# Mutating a minibinder against a cyclic nucleotide-binding domain

The target is a cyclic nucleotide-binding domain-containing protein from Pseudomonadota.

Target sequence: MSAFGALPDTFIEKVLQFGELVHLEKGELLFRKGERPESFFIVLSGDITIYDDTDAGRHNIRTTDIGESLGFPAMIALRPRMFSSVANCDCLVLRITSQHFAELYEWNLPQFAIFYMNLSRDMSRFLRNCAGVSDENDAVSD

Starting binder: NELDEKLVEFIRMFAILFIEAMEIFEEGDFDDDGSFSESMREVVHEVEELTEEFPEFMREEEEEEERE

Structure prediction before any mutation:
């Protein structure tokens, strides 16, 4: 699992104890553009698409699969959600609040740092997709 | 301790890059010419460099502990 990579079972169990399990049905939104970012999520089952609604239409940015995280950058930066997210099927996600995230930091800093790095990799993949979406305004005729 | 301080610095560097990424999004400069994409690619590059440095740092720390 991407978000839990290189972490011992004891740390993963702690994260699962802190987190809240959230069930989503197909088509249900997990978070909406403009919302306050108090938490991030890890997909435990199913998949979720992050998208933006623009004047040009809906743009799917990234589909987040089992073991991957979403919503982390906005929470860290303390910025409103820039995008929305929707369940493509019945999903189970783990919701982790900024408060619980801070408690993991206090509890076990070396393992927290590994977790943070895993989440940062998810962010870099997300950002790559955003950069590609920005470039999709290139001329169609080559 | 010294290890803890280095771990906090890695976390801080990541956080700064996330803030920069969000500022780029909020400014909305990725329109027609792709110049905004260059700024975002630079942030992505720096995040990727940090994610490569961190595992090497942790492995080196483990090797030093084993020598004692």
């Amino acid at each position: 699992m991407s978000a839990f990579g290189a972490l011992p079972d004891t740390f993963i169990e702690k994260v699962l104890q802190f987190g809240e399990l959230v069930h989503l049905e197909k088509g249900e939104l997990l978070f909406r553009k403009g919302e306050r970012p108090e938490s991030f999520f890890i997909v435990l089952s199913g998949d979720i698409t992050i998208y933006d609604d623009t004047d040009a239409g809906r743009h799917n940015i990234r589909t987040t699969d089992i073991g991957e995280s979403l919503g982390f950058p906005a929470m860290i930066a303390l910025r409103p959600r820039m995008f929305s997210s929707v369940a493509n099927c019945d999903c189970l996600v783990l919701r982790i609040t900024s408060q619980h995230f801070a408690e993991l930091y206090e509890w076990n800093l070396p393992q927290f740092a590994i977790f943070y790095m895993n989440l940062s990799r998810d962010m870099s993949r997300f950002l790559r997709n955003c950069a590609g979406v920005s470039d999709e305004n290139d001329a169609v005729s080559d | 301790n010294e290890l803890d301080e280095k771990l906090v610095e890695f976390i801080r560097m990541f956080a700064i890059l996330f803030i920069e990424a969000m500022e780029i999004f909020e400014e909305g400069d990725f329109d027609d010419d792709g110049s905004f994409s260059e700024s975002m690619r630079e942030v992505v590059h720096e995040v990727e460099e940090l994610t490569e440095e961190f595992p090497e740092f942790m492995r080196e720390e483990e090797e030093e502990e084993e020598r004692e």

All structures and outcomes here are computed predictions, not laboratory measurements.

## 1. I11→Y and T51→V

Binder I11 packs against target F112, A113 and Y116, while T51 lies on target M117 and R121, with a backbone hydrogen bond to the latter. Once both mutations are made, the binder is predicted to grip far more loosely than the starting design, which stays the best so far. The model cannot place it reliably. Valine is close to threonine in shape, so crowding by the larger tyrosine is the likelier cause.

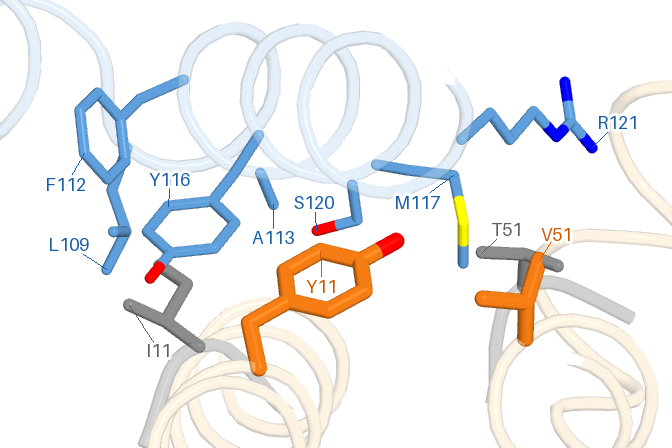
I11→Y and T51→V near target F112, Y116, M117 and R121, with old side chains gray, new ones orange and target residues blue. Each close-up shows one of several predicted models, with close polar atoms joined by dashes; the text goes by what most predictions agree on, which may be fewer bonds.

## 2. L17→V and R41→L

Binder L17 has no lasting target contact, and R41 only grazes target A131. With these mutations, predicted affinity falls below that of the best design so far. Neither new residue engages the target steadily, so the contacts do not explain the decline.

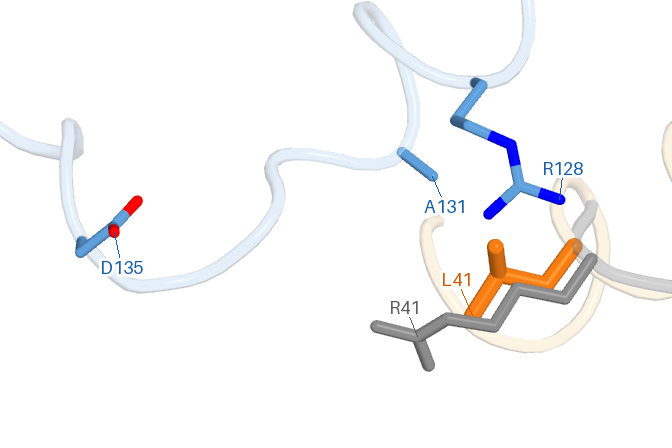
R41→L beside target R128, A131 and D135.

## 3. L7→F and F25→Y

Binder L7 rests on target L109, P110 and A113, and F25 on target M82, F83, L127 and C130. Carrying both mutations, the design is probably a weaker binder than the best so far. No dependable complex emerges. Added bulk at position 7 or a hydroxyl in the nonpolar patch around position 25 could be responsible.

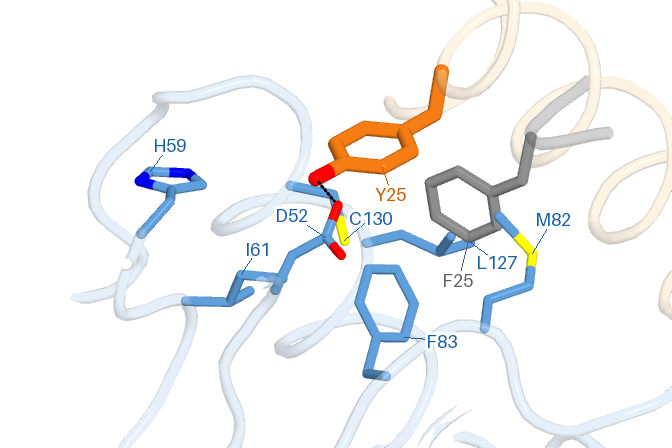
F25→Y among target M82, F83, L127 and C130.

## 4. D4→E and V44→A

Binder D4 touches target L109, and V44 in the second helix meets target L127 and R128. The predicted effect on binding is favorable, and this becomes the best design so far, with both mutations carried forward.

E4 and A44 keep the same partners. Binder F30 gains target I61 and C130, and R41 settles on target A131, although I11 loses target A113. The smaller alanine may let the helix sit closer, but its contribution cannot be separated from that of E4.

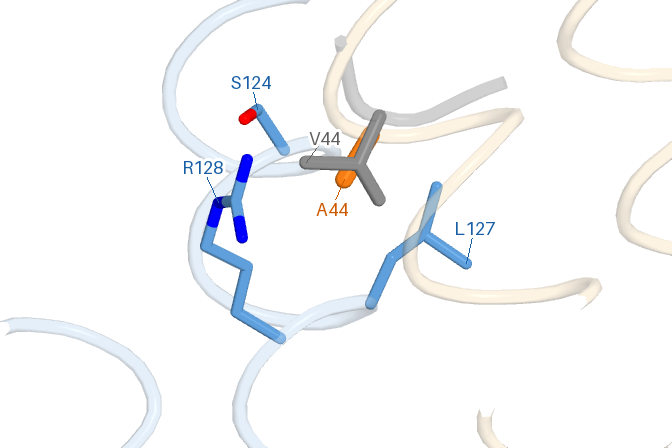
V44→A facing target S124, L127 and R128.

## 5. E26→N, R41→K and E48→R

Binder E26 forms a salt bridge with target R79 and touches M82, while R41 lies on target A131. Binder E48 pairs with target R128 and contacts S124. Once mutated, the binder is expected to grip far more loosely than the best design so far. Its placement becomes uncertain, plausibly because both acids are gone and binder R48 would repel the target's arginine.

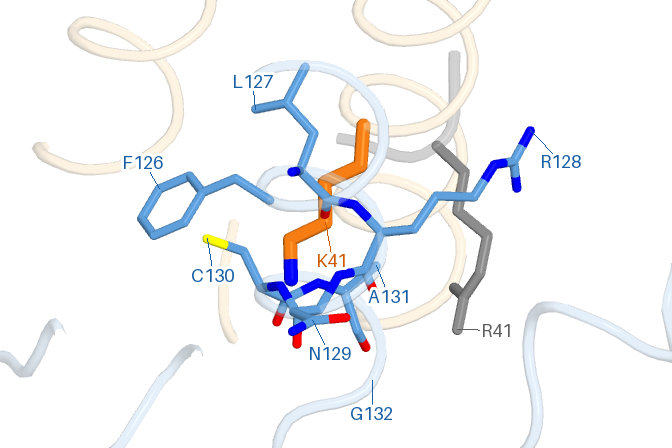
R41→K near target R128, C130 and A131, with the variant laid onto the earlier design's pose.

## 6. E48→L and E61→D

Binder E48 contacts target S124 and bridges to R128, whereas E61 makes no steady contact. Predicted affinity falls sharply from the best design so far, and no reliable binding position is found. The conservative change at position 61 seems the lesser suspect, since leucine at 48 cannot balance the target's positive charge.

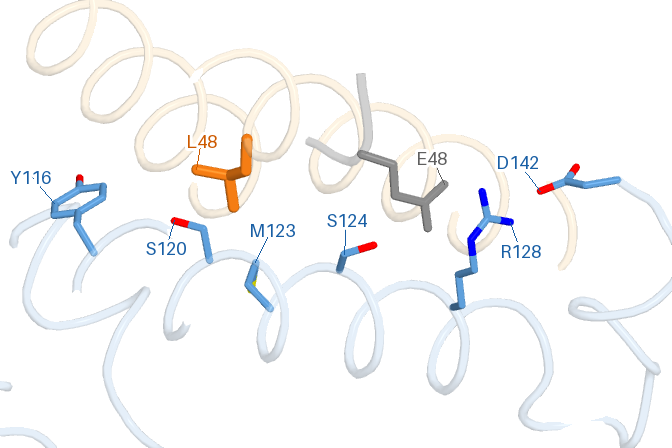
E48→L near target S124 and R128, overlaid on the earlier design's pose.

## 7. I19→D, M22→Q and E61→L

Binder I19 packs against target A77, M22 covers target A74, A77 and R79, and E61 has no regular partner. Carrying these mutations, the design is probably a weaker binder than the best so far.

D19 trades A77 for a salt bridge with target R79, Q22 loses A74, and L61 stays out of contact. Binder F30 adds a backbone hydrogen bond to target N137. The new polar contacts apparently fail to repay the lost nonpolar cover on the target's alanines.

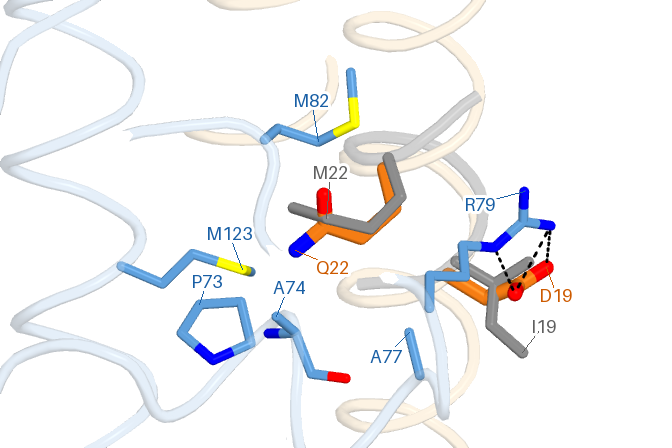
M22→Q and I19→D around target A74, A77 and R79.

## 8. L7→V, A44→L and E48→H

Binder L7 touches target L109 and P110, A44 faces target L127 and R128, and E48 engages target S124 and R128. The computed effect on binding is strongly unfavorable relative to the best design so far. The model settles on no clear complex. Losing the acid at 48 may suffice, though leucine could also crowd position 44 and valine could underfill position 7.

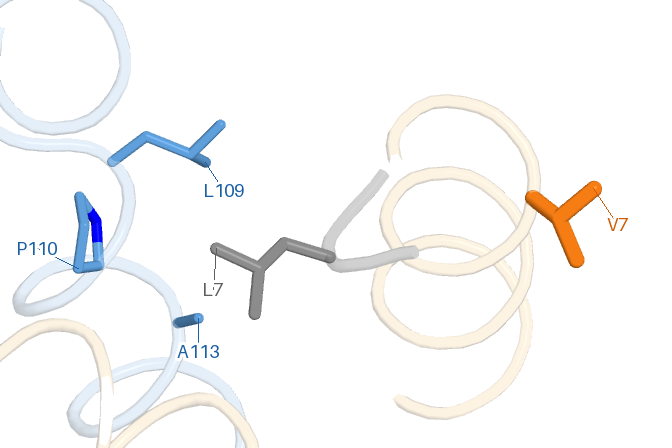
L7→V beside target L109, P110 and A113, superimposed on the earlier design's pose.

## 9. A15→G, F18→M and M40→G

Binder A15 brushes target I76 and Y116, and M40 lies on target L127. Binder F18 spans target F72, P73, I76, Y116, S120 and M123. Once these mutations are made, the binder is predicted to grip about as tightly as the best design so far, which is retained.

M18 keeps only P73 and M123, G15 skims I76, and G40 loses contact. The binder shifts, bringing its L3 onto target P110 and E4 onto target Y105, while L7, I11 and F25 each lose some packing. The gains may offset the losses, and a ring at 18 appears dispensable.

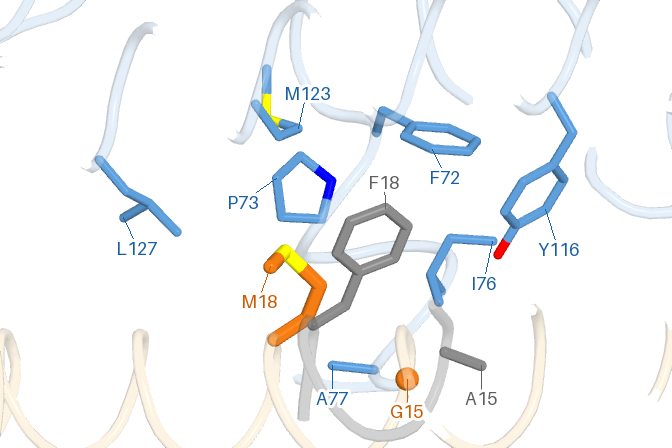
F18→M and A15→G near target P73, I76, Y116 and M123.

## 10. R41→L, E48→D and E61→A

Binder R41 touches target A131, E48 meets target S124 and R128, and E61 lacks a steady partner. Predicted affinity falls relative to the best design so far.

L41 packs against target R128 and A131, and A61 remains uninvolved. D48 keeps the salt bridge and forms a hydrogen bond with S124. The contacts offer no clear reason for the drop, but the complex stays well defined, unlike those lacking an acid at 48.

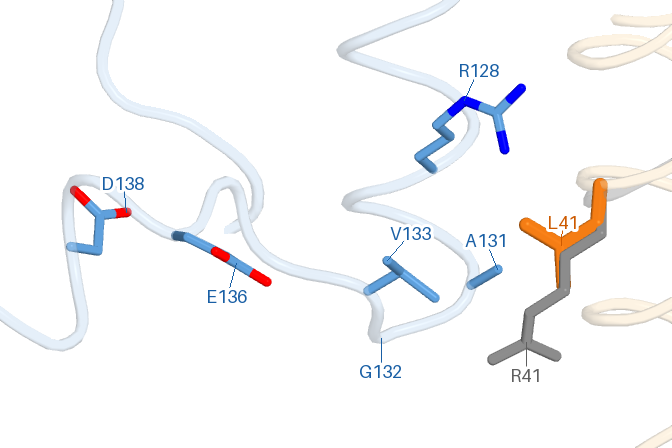
R41→L alongside target R128 and A131.

## 11. F25→L and F30→D

Binder F25 packs against target M82, F83, F126, L127 and C130, and the loop residue F30 against target H59, I61, F83, C130 and V133. Carrying both mutations, the design is probably a weaker binder than the best so far.

L25 retains only F83 and C130, D30 disengages, and the contacts of binder R41 and A44 rearrange. Removing both rings, and replacing one with a charge, likely leaves this largely nonpolar patch poorly covered.

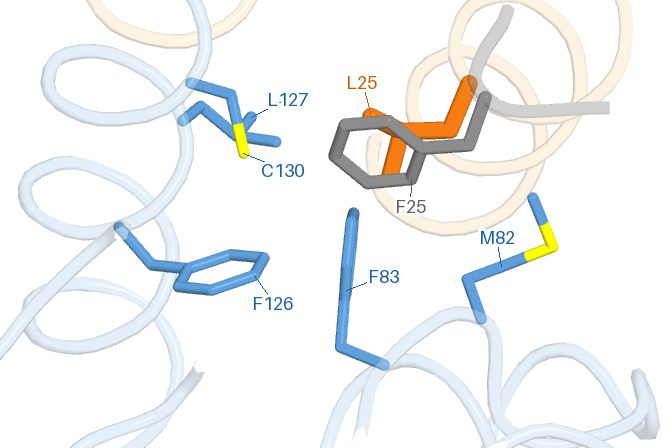
F25→L among target M82, F83, F126, L127 and C130.

## 12. E48→V and F54→V

Binder E48 touches target S124 and pairs with R128, while F54 covers target A113, I114 and M117. The predicted effect on binding is strongly unfavorable against the best design so far, with no trustworthy placement. Lost charge pairing and reduced packing may both contribute, and valine also suits a helix less well than either original residue.

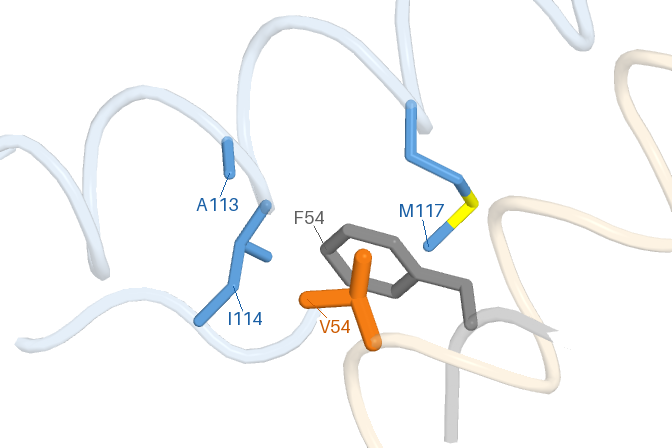
F54→V near target A113, I114 and M117, laid onto the earlier design's pose.

## 13. F18→L, S37→K and P55→Q

Binder F18 sits among target F72, P73, I76, Y116, S120 and M123. Binder S37 touches target A131, and P55 currently has no steady contact. Once these mutations are made, the binder is predicted to grip far more tightly than the best design so far. It takes over that role, and all three are carried forward.

L18 keeps the ring's partners except S120, K37 stays on A131, and Q55 reaches target M117. Binder I11, A21 and M40 gain target A113, M123 and A131, respectively. Leucine may allow closer seating, and removing proline may regularize the second helix, but no mutation is tested alone.

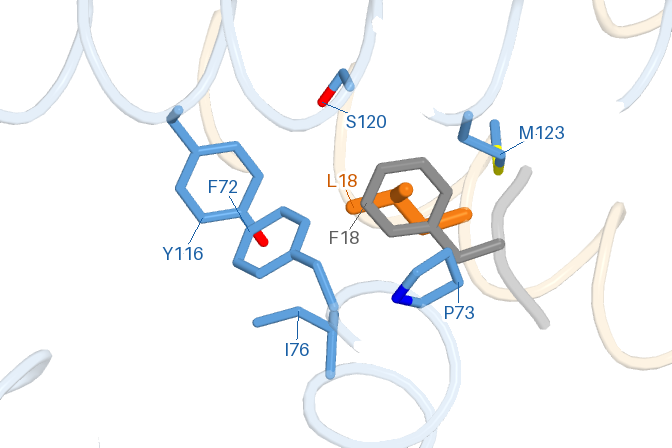
F18→L among target F72, P73, I76, Y116 and M123.

## 14. F25→S, F54→Y and Q55→I

Binder F25 fills the patch around target M82, F83, F126, L127 and C130. Binder F54 covers target A113, I114 and M117, and Q55 also touches M117. Predicted affinity falls steeply from the best design so far, and the model cannot position the binder with confidence. Small, polar serine probably leaves its patch empty, although the other mutations may add to the loss.

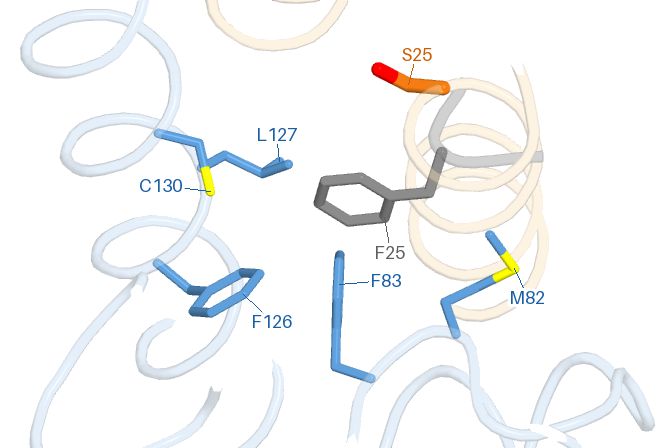
F25→S near target M82, F83, L127 and C130, overlaid on the earlier design's pose.

## 15. V47→I and T51→I

Binder V47 contacts target S120, R121 and S124, and T51 contacts target M117 and R121. Carrying both mutations, the design probably binds no differently from the best so far, which stays in place.

I47 loses R121, while I51 keeps its partners. Binder F25 gains target M123, but L18 and F30 lose some packing and E48 loses a salt bridge to target R121. These sites seem to tolerate extra nonpolar bulk, which supports suspecting the tyrosine in design 1.

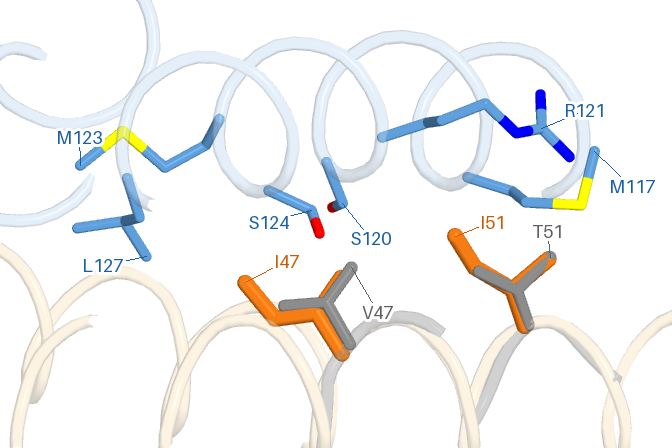
V47→I and T51→I along target M117, S120, R121 and S124.

## 16. L3→F and D32→G

Neither binder L3, in the first helix, nor D32, in the loop, contacts the target consistently. The computed effect on binding is unfavorable compared with the best design so far.

F3 packs against target L109, P110 and A113, and G32 stays unengaged. Binder E4 gains target Y105 and L7 moves from target P110 to A113, but I11 loses target F112 and A113. The new ring may displace useful packing, or glycine may loosen the loop.

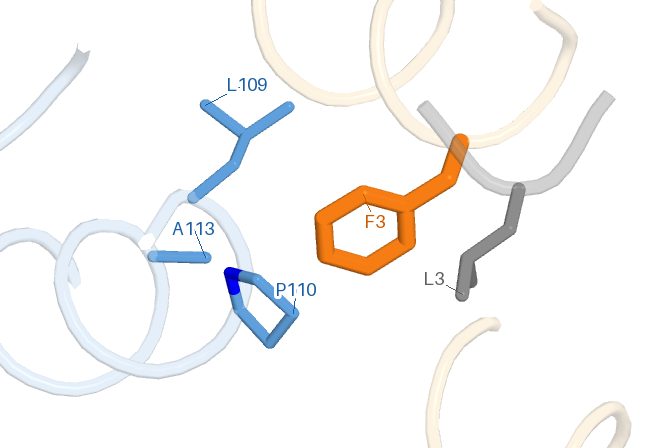
L3→F beside target L109, P110 and A113.

## 17. E26→L, E48→D and F54→I

Binder E26 bridges to target R79 and touches M82. Binder E48 bridges to target R121 and R128 and hydrogen-bonds to S124, while F54 covers target A113, I114 and M117. Once mutated, the binder is expected to grip more loosely than the best design so far.

L26 keeps its packing without the salt bridge, the shorter D48 misses R121, and I54 retains only M117. Any of these losses could explain the decline.

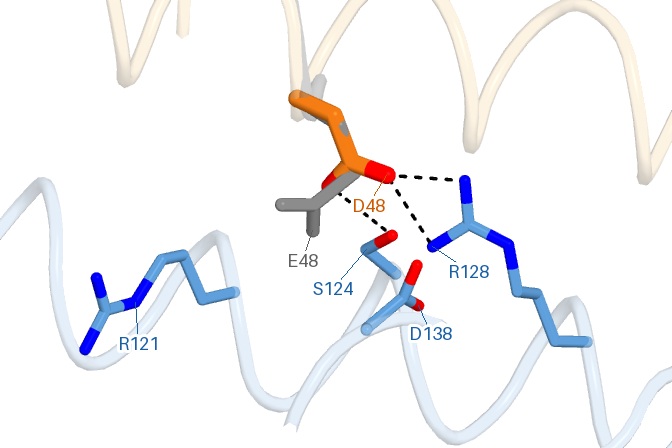
E48→D near target R121, S124 and R128.

## 18. F25→L, F30→Y and D31→L

Binder F25 contacts target M82, F83, F126, L127 and C130, F30 contacts target I61, F83 and C130, and D31 has no steady partner. Predicted affinity holds at about the level of the best design so far, which is kept.

L25 touches only M82 and F83. Y30 packs against I61 and F83 and hydrogen-bonds to target D52, while L31 reaches target T54 and H59. The loop may compensate for the smaller leucine, suggesting that the aspartate at 30 mattered in design 11.

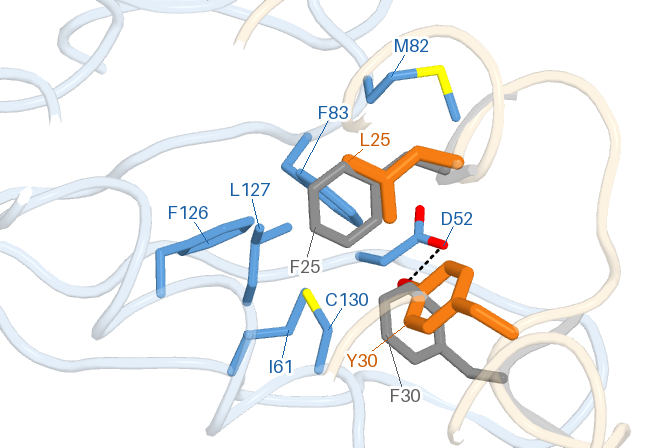
F25→L and F30→Y near target D52, I61, M82 and F83.

## What the predictions favor

The best overall is design 13, which carries D4→E, F18→L, S37→K, V44→A and P55→Q. It has a confidently modelled interface and is predicted to bind far better than the start.

Final binder: NELEEKLVEFIRMFAILLIEAMEIFEEGDFDDDGSFKESMREVAHEVEELTEEFQEFMREEEEEEERE

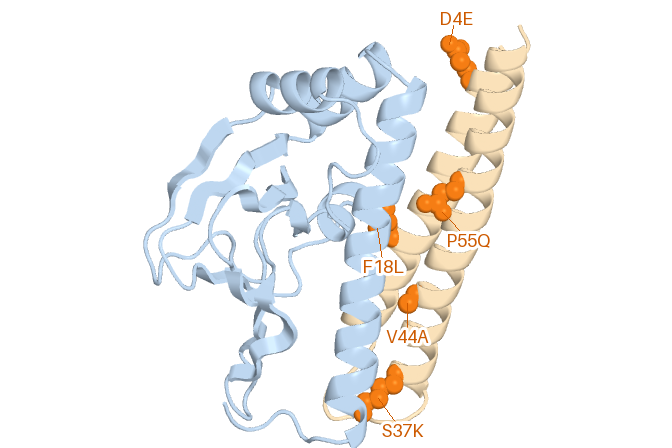
The final complex, with the target pale blue, the binder pale orange and side chains that differ from the start as orange spheres.

Because mutations come in groups, preferences at single positions are inferred. Along the binder's first helix, the predictions favor nonpolar side chains that fit without crowding: L7 and I11 against target L109 to Y116, L18 against target F72, P73 and M123, and I19 and M22 over target A77. Binder F25 and an aromatic residue at 30 cover the patch around target F83, with leucine at 25 tolerated when the loop adds contacts. On the second helix, they favor a small residue at 44, F54 against target A113, I114 and M117, and glutamine over proline at 55.

The target's arginines call for acids: binder E23 and E26 pair with target R79, and E48 with target R121 and R128. The most consistent warning concerns position 48, where every design lacking an acid loses its reliable placement and those with aspartate still fare worse. The predictions also discourage small polar or charged residues on the nonpolar patches, and aromatic rings at binder positions 3, 7 and 11.